Mutations in a minibinder against toxin Doc

The target is the bacterial toxin Doc: MIQYLTQAEVLFIHRAALAANGGLPGLRDVALLDSAVAQPRMSFGGRDLYPTVIEKAASLGFSLMNNHPFVDGNKRVGWAAMRTFLLLNDVPLRFLTEDGVRIALAIAAGQTSREELVEWITTHVLV

The starting binder has 65 residues: MSPLKEFIEFAFELVKKSKNPREVLIKVIMFVIFLRDMGDDDDEEDEEEIEIALKKLVRKAKKIQ

A model of the two together, with the target as the first chain:
């Protein structure tokens, strides 16, 4: 049974990110947050838009990083929410810290697609 | 003897004793991801050991629920 993050849990992740590394508090647009949190459950015609745990996690992380629902910390929240989603669903990753920072920055800069993030996650699953 | 292994065992006791184990589990994950300041700041650190430890914690916590 797939474990999903709630809006309240993502808001907590945002508070943790600001507590650790600073930044201005605030939610720029609640609809953008709702949209990002809803991505993993999206379906059309009774079929999941993102059927696998990896695709679901990428949809959440990518949407948070690119929708910018918060004043600050969108990259950190998106990365942490994605990792948490994967961990809750038994998908640990293997990566160097700098490579994780690099791909999160590339996503936020519009240089890496959601599909490329899925491929990155797939090749970095801890077996 | 690993400090990380000892931390995970302590964290699991916190999760086990909580009225809301999932809430505590997410807090521990956030602590490890964001507030991991053990006096050694290493930007080139491999995240593998931490992910293994967090996976074990999550698996133990799921058995409670």
């Amino acid at each position: 049974m797939i474990q999903y993050l709630t809006q309240a849990e993502v808001l907590f992740i945002h508070r943790a990110a600001l507590a650790a590394n600073g930044g201005l508090p605030g939610l720029r647009d609640v609809a953008l947050l709702d949209s990002a949190v809803a991505q993993p459950r999206m379906s059309f015609g009774g079929r999941d838009l993102y059927p696998t745990v990896i695709e679901k996690a990428a949809s959440l992380g990518f949407s948070l990083m690119n929708n910018h629902p918060f004043v600050d910390g969108n990259k950190r929240v998106g990365w942490a929410a994605m990792r948490t989603f994967l961990l809750l669903n038994d998908v640990p990753l293997r990566f160097l810290t700098e490579d994780g920072v690099r791909i999160a920055l590339a996503i936020a800069a519009g240089q890496t697609s959601r599909e490329e993030l899925v491929e990155w996650i797939t090749t970095h699953v801890l077996v | 003897m690993s400090p990380l292994k000892e931390f995970i065992e302590f964290a699991f006791e916190l999760v086990k004793k909580s009225k809301n184990p999932r809430e505590v589990l997410i807090k521990v994950i956030m602590f490890v991801i964001f507030l991991r300041d053990m006096g050694d700041d290493d930007d080139e650190e491999d995240e593998e050991e931490i992910e293994i430890a967090l996976k074990k914690l999550v698996r133990k916590a799921k058995k409670i629920q």

The site on Doc combines a largely nonpolar helical surface (F12, I13, A16, A80, L87, L88), a loop running through P92 to L96, and charged residues such as E9, R83 and D90. The binder meets it with helices 2 and 3. All structures and binding effects here are computed, and it would take experiments to confirm them. Each design adds a mutation to the reference, the best design so far, which at first is the starting binder.

1. If you try R22F in the binder, what outcome do you anticipate? Prediction: A large decline. In the reference, R22 on helix 2 forms a salt bridge with target E9 and hydrogen bonds with target Q3 and the backbone of Y4. Phenylalanine has neither the charge nor the donor groups for these interactions, which probably explains why the mutant cannot be placed reliably on Doc.

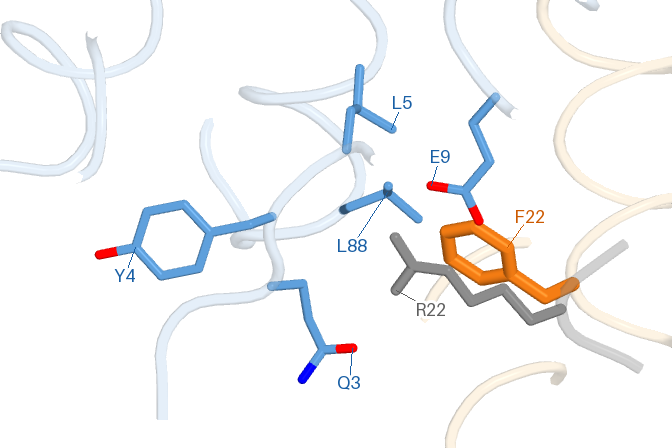
R22F beside target Q3, Y4 and E9, with the old side chain gray, the new one orange and target residues blue. Dashes in these pictures mark polar contacts in a single prediction; only those that persist from model to model count as bonds in the text.

2. Is the D43E variant worth pursuing? Prediction: No, it is expected to bind worse. Binder D43 lies in a loop and only grazes target T97 and E98, and glutamate finds no lasting partner. Elsewhere, binder I29 gains contact with target T84, but binder E47 loses its salt bridge to target R83. Since the charge is unchanged, the extra length may act indirectly by shifting the loop.

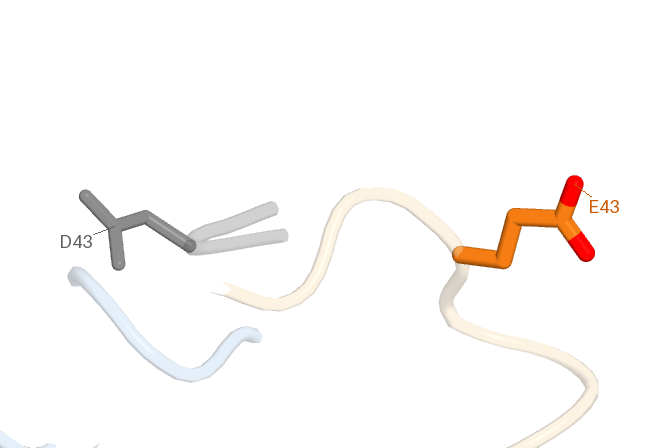
D43E, with the old binder overlaid on the new pose and no target residue near enough to draw.

3. Suppose E48K is introduced: what happens to binding? Prediction: Binding decreases sharply. E48 on binder helix 3 rests against target R94 and L126, and with lysine there, no dependable binding arrangement emerges. A likely cause is the charge reversal, which puts a positive side chain next to the target's arginine.

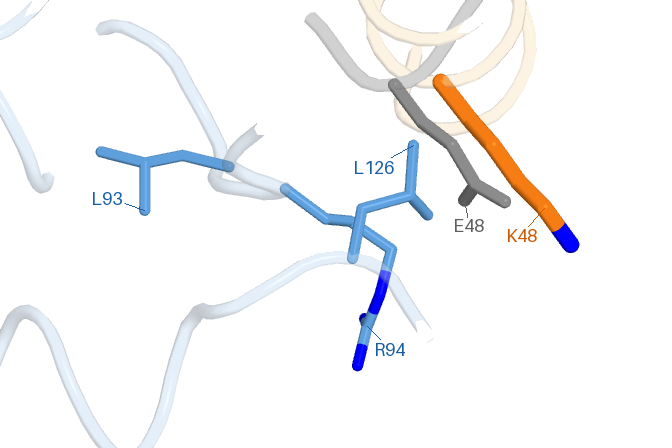
E48K with target L93, R94 and L126.

4. Does the binder bind better or worse after I26V? Prediction: Much worse. I26 on binder helix 2 sits against target E9 and F12. Valine is also nonpolar and branched, and just one carbon smaller, yet the binder's placement becomes uncertain. The full reach of isoleucine may be needed to fill this space.

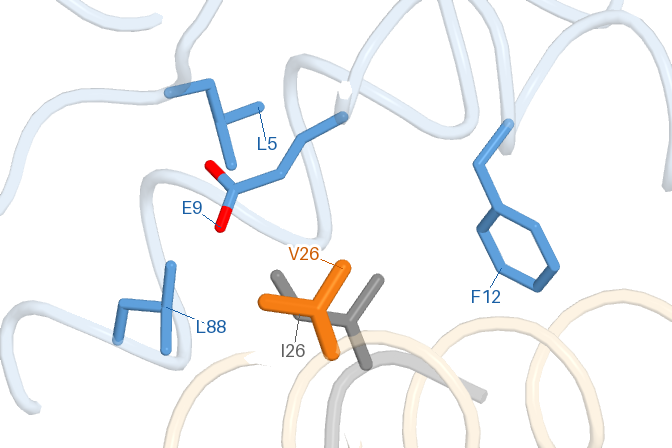
I26V among target L5, E9, F12 and L88.

5. What do you expect from D46V? Prediction: A decline. Binder D46, early in helix 3, lies against target L96, a contact valine does not keep. Binder E45 also loses its hydrogen bonds to target T97, and binder E47 its salt bridge to target R83. A new salt bridge between binder E44 and target R94 apparently fails to compensate.

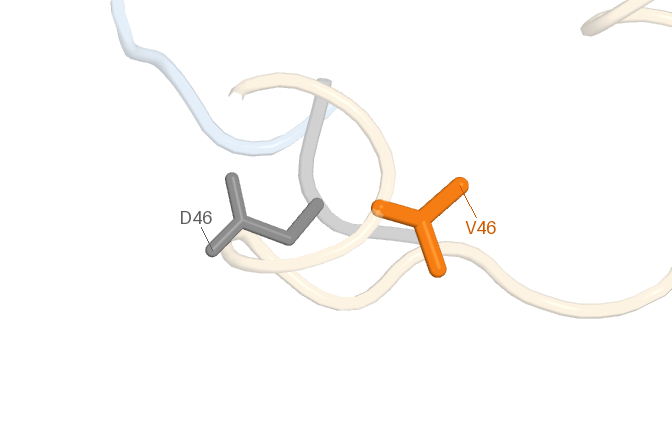
D46V, with the old binder superimposed on the new pose and no target residue within drawing range.

6. Is R59H worth taking further? Prediction: No, it should bind worse. R59 on binder helix 3 forms a salt bridge with target D90, while the shorter, mostly neutral histidine holds no stable contact. Nearby, binder E45 and D46 let go of target T97 and L96, as binder E44 meets L96 and binder E48 pairs with target R94. Both the lost charge pair and this rearrangement may contribute.

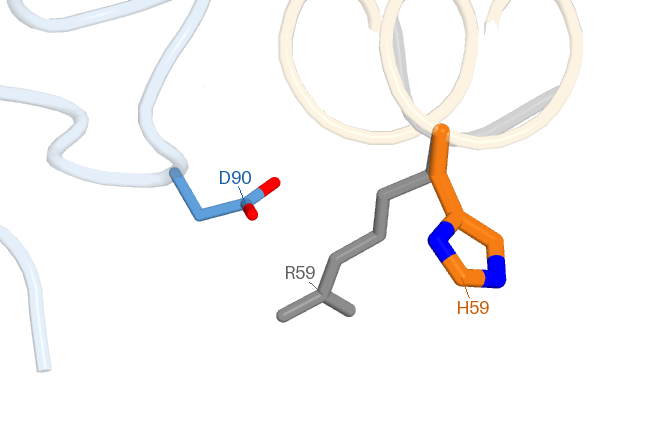
R59H next to target D90.

7. Say D46E goes in: what happens to binding? Prediction: Binding decreases. Glutamate keeps the charge but, like valine, loses contact with target L96. The links from binder E45 to target T97 and the salt bridge from binder E47 to target R83 vanish again. Binder E44 takes over at L96, and binder D42 approaches the like charge of target E98. Together, the two substitutions suggest that aspartate's particular shape matters here, and that charge alone is not enough.

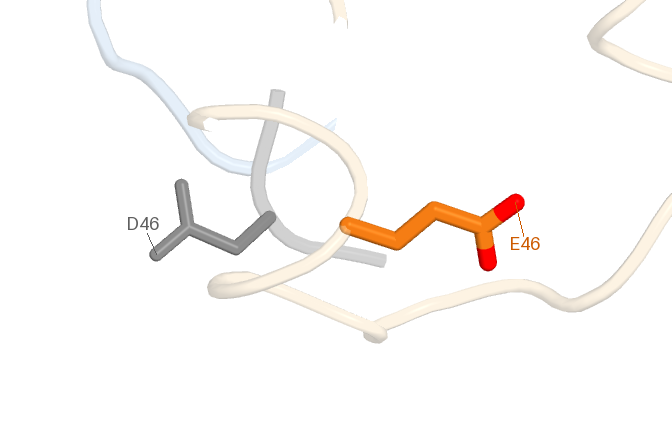
D46E, with the old binder laid over the new pose and no target residue close enough to show.

8. Is binding better or worse after L54F? Prediction: Far worse. L54 on binder helix 3 nestles against target L87, whereas the phenylalanine version yields no trustworthy complex. Both side chains are hydrophobic, so the likely problem is a rigid ring too bulky for the space.

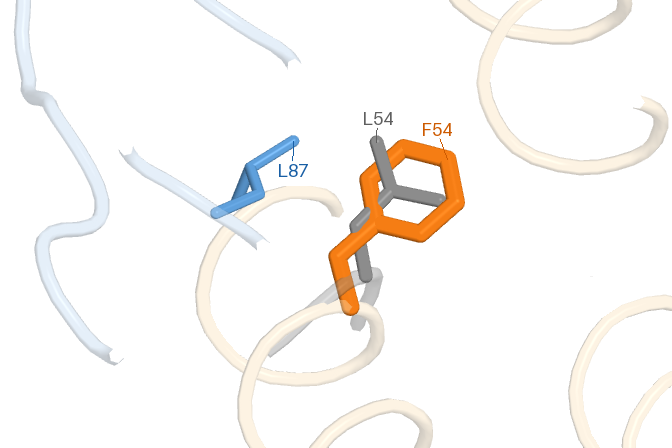
L54F facing target L87.

9. If you try V58I, what outcome do you anticipate? Prediction: A decline. Valine and isoleucine at this helix 3 position both touch target L87 and L88. The only contact lost is a distant one, between binder E47 and target T97, so the contacts do not readily explain the result.

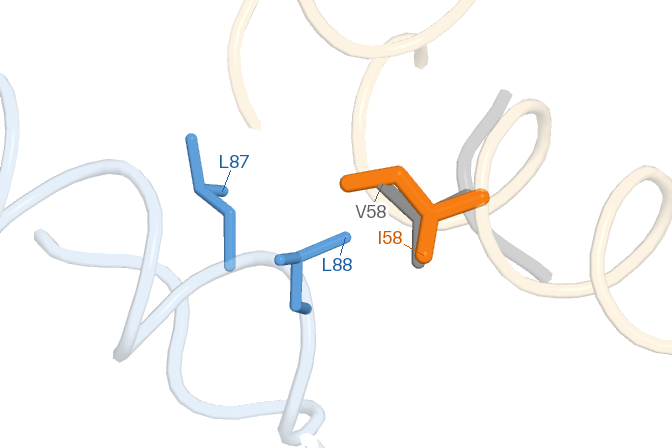
V58I alongside target L87 and L88.

10. Is the K55H variant worth pursuing? Prediction: Yes, it is expected to bind far better. K55 on binder helix 3 leans on target P92. Histidine keeps that contact and adds a hydrogen bond to target D90, so its compact polar ring seems well suited to this loop. Binder I29, I33 and E51 also gain contacts with target T84, A80 and L126, respectively, while binder E45 and D46 release target T97 and L96. Some of the benefit may come from this wider resettling. K55H is carried forward in the new reference.

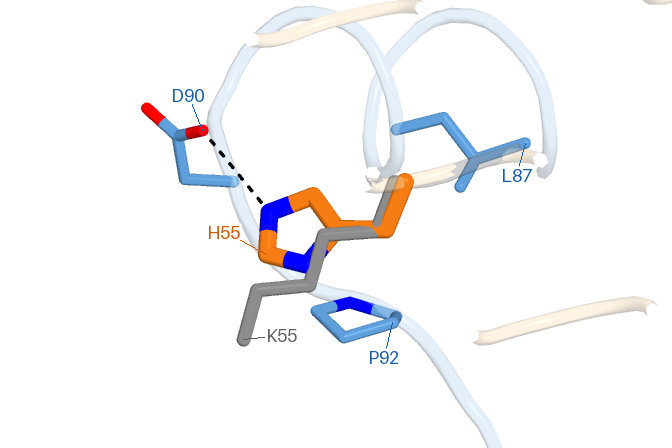
K55H with target L87, D90 and P92.

11. Suppose E51P is added: what happens to binding? Prediction: Binding decreases. Binder E51 forms a salt bridge with target R83, hydrogen-bonds to the backbone of target L93, and lies against P92, L93 and L126. Proline merely brushes those last residues and cannot make the polar interactions. It may also distort helix 3, and contacts do shift elsewhere, with binder E47 losing its hydrogen bond to target T97.

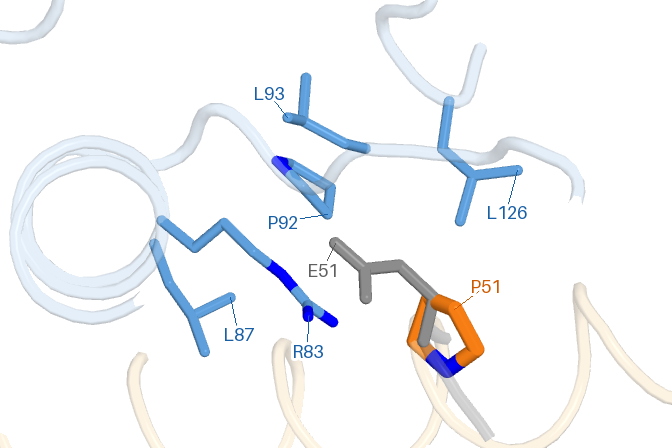
E51P amid target R83, P92, L93 and L126.

12. Does the binder fare better or worse after K62P? Prediction: Worse. In the reference, K62 near the binder's end donates a hydrogen bond to the backbone of target L88 and forms a salt bridge with target D90. Proline maintains no contact, which probably loosens this end of helix 3.

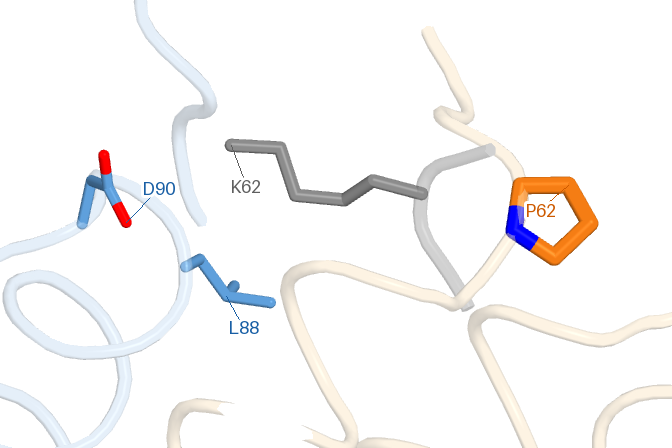
K62P near target L88 and D90.

13. What outcome do you expect from M30E? Prediction: A steep decline. In the reference, M30 on binder helix 2 fits against target I13, A16 and A80. Glutamate touches target F12 and I13 and hydrogen-bonds to T84, but leaves the alanines. Burying a charge on this greasy surface probably costs more than the hydrogen bond returns.

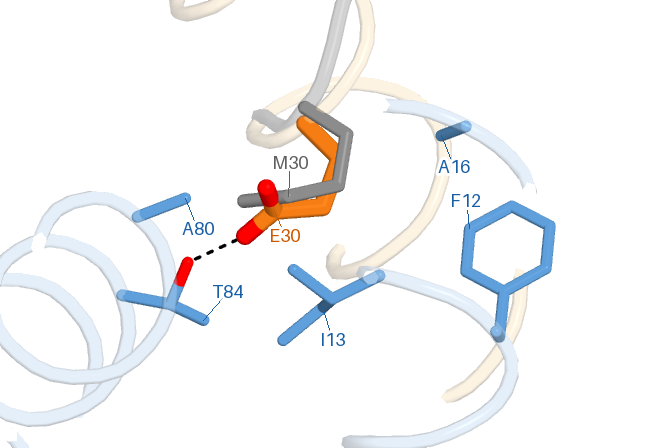
M30E surrounded by target F12, I13, A16, A80 and T84.

14. Is K56N worth pursuing? Prediction: Not for binding, which should be about unchanged. Neither lysine nor asparagine at this helix 3 position keeps in touch with Doc, so the lost charge seems to matter little. The reference keeps K56.

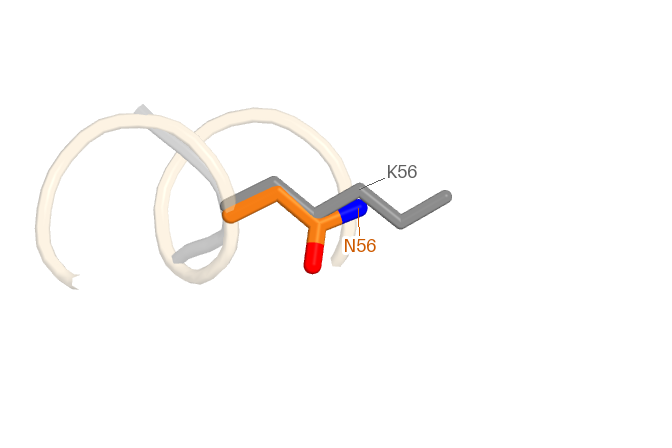
K56N, with no target residue near enough to appear.

15. Say I29L is introduced: what happens to binding? Prediction: Binding increases. I29 on binder helix 2 rests against target T84, while leucine only skims T84 and L87. Elsewhere, binder F34 gains contact with target R76. The local contacts do not explain the gain, though leucine generally favors helices more than isoleucine does and may help helix 2 settle. I29L joins K55H in the reference.

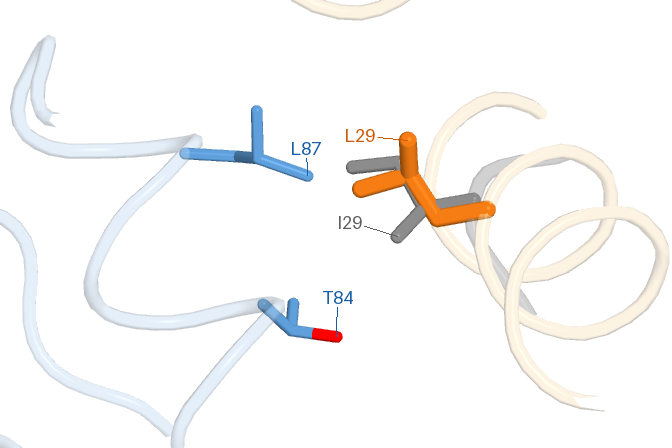
I29L beside target T84 and L87.

16. Is binding better or worse after R22K? Prediction: Worse, apparently. Lysine preserves the salt bridge with target E9 and the hydrogen bond to the backbone of target Y4, but loses the one to target Q3. The decline is milder than with phenylalanine in design 1. That suggests positive charge does part of the job, while arginine's broad head reaches more partners.

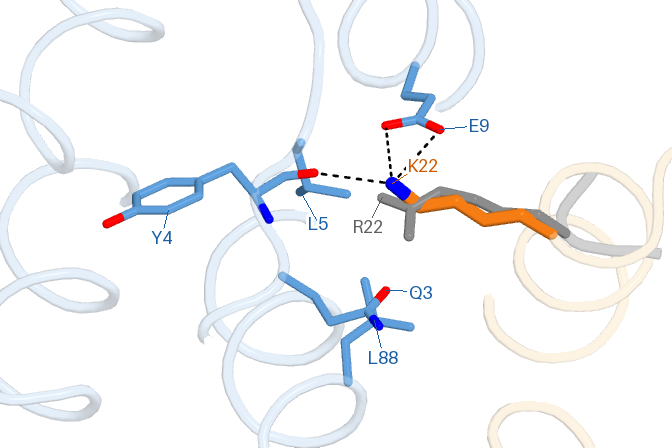
R22K with target Q3, Y4 and E9.

17. If you try I52R, what do you anticipate? Prediction: Essentially no change. In the reference, I52 on binder helix 3 hardly reaches target L126. Arginine lies against L126 and hydrogen-bonds to the backbone of target V127, but contacts at the tip of the chain may be worth little against the cost of ordering a long side chain. The reference keeps I52.

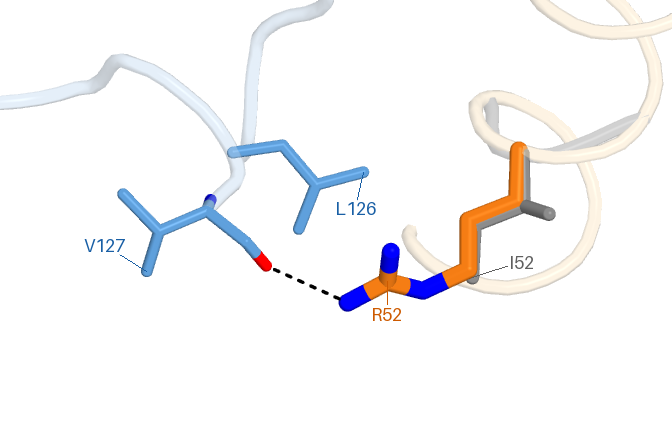
I52R next to target L126 and V127.

The best design overall is design 15, which carries I29L and K55H. Its interface is modelled with confidence, and it is predicted to bind far better than the starting binder.

Its sequence is: MSPLKEFIEFAFELVKKSKNPREVLIKVLMFVIFLRDMGDDDDEEDEEEIEIALHKLVRKAKKIQ

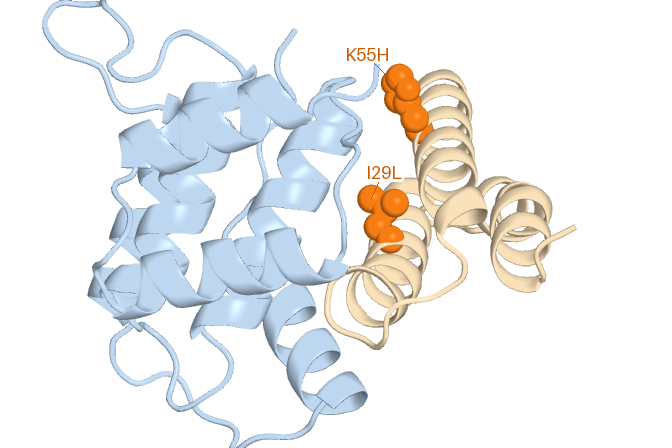
The whole final complex, with the target pale blue, the binder pale orange and the side chains from I29L and K55H as orange spheres.

What does Doc want from a binder? The predictions favor a closely fitted nonpolar center. On binder helix 2, I26 and M30 cover the surface around target F12, I13 and A16, with the untested F34 extending the patch to A20 and R76. Leucine is preferred to isoleucine at binder position 29. On helix 3, L54 meets target L87, and V58 meets L87 and L88.

Around that center, the predictions favor specific polar partners: arginine at binder position 22 for target Q3, Y4 and E9, and glutamates at 48 and 51 for target R94 and R83. Near target D90, they favor histidine at binder position 55, the largest gain, along with R59 and K62. Aspartate is preferred at binder positions 43 and 46, although neither holds a steady contact in the final complex, while positions 52 and 56 tolerate the changes tried.

The predictions argue against a negative charge at binder position 30, a positive one at 48, phenylalanine at 22 or 54, and proline at 51 or 62. Even one carbon fewer at 26, or one more at 58, lowers the expected binding.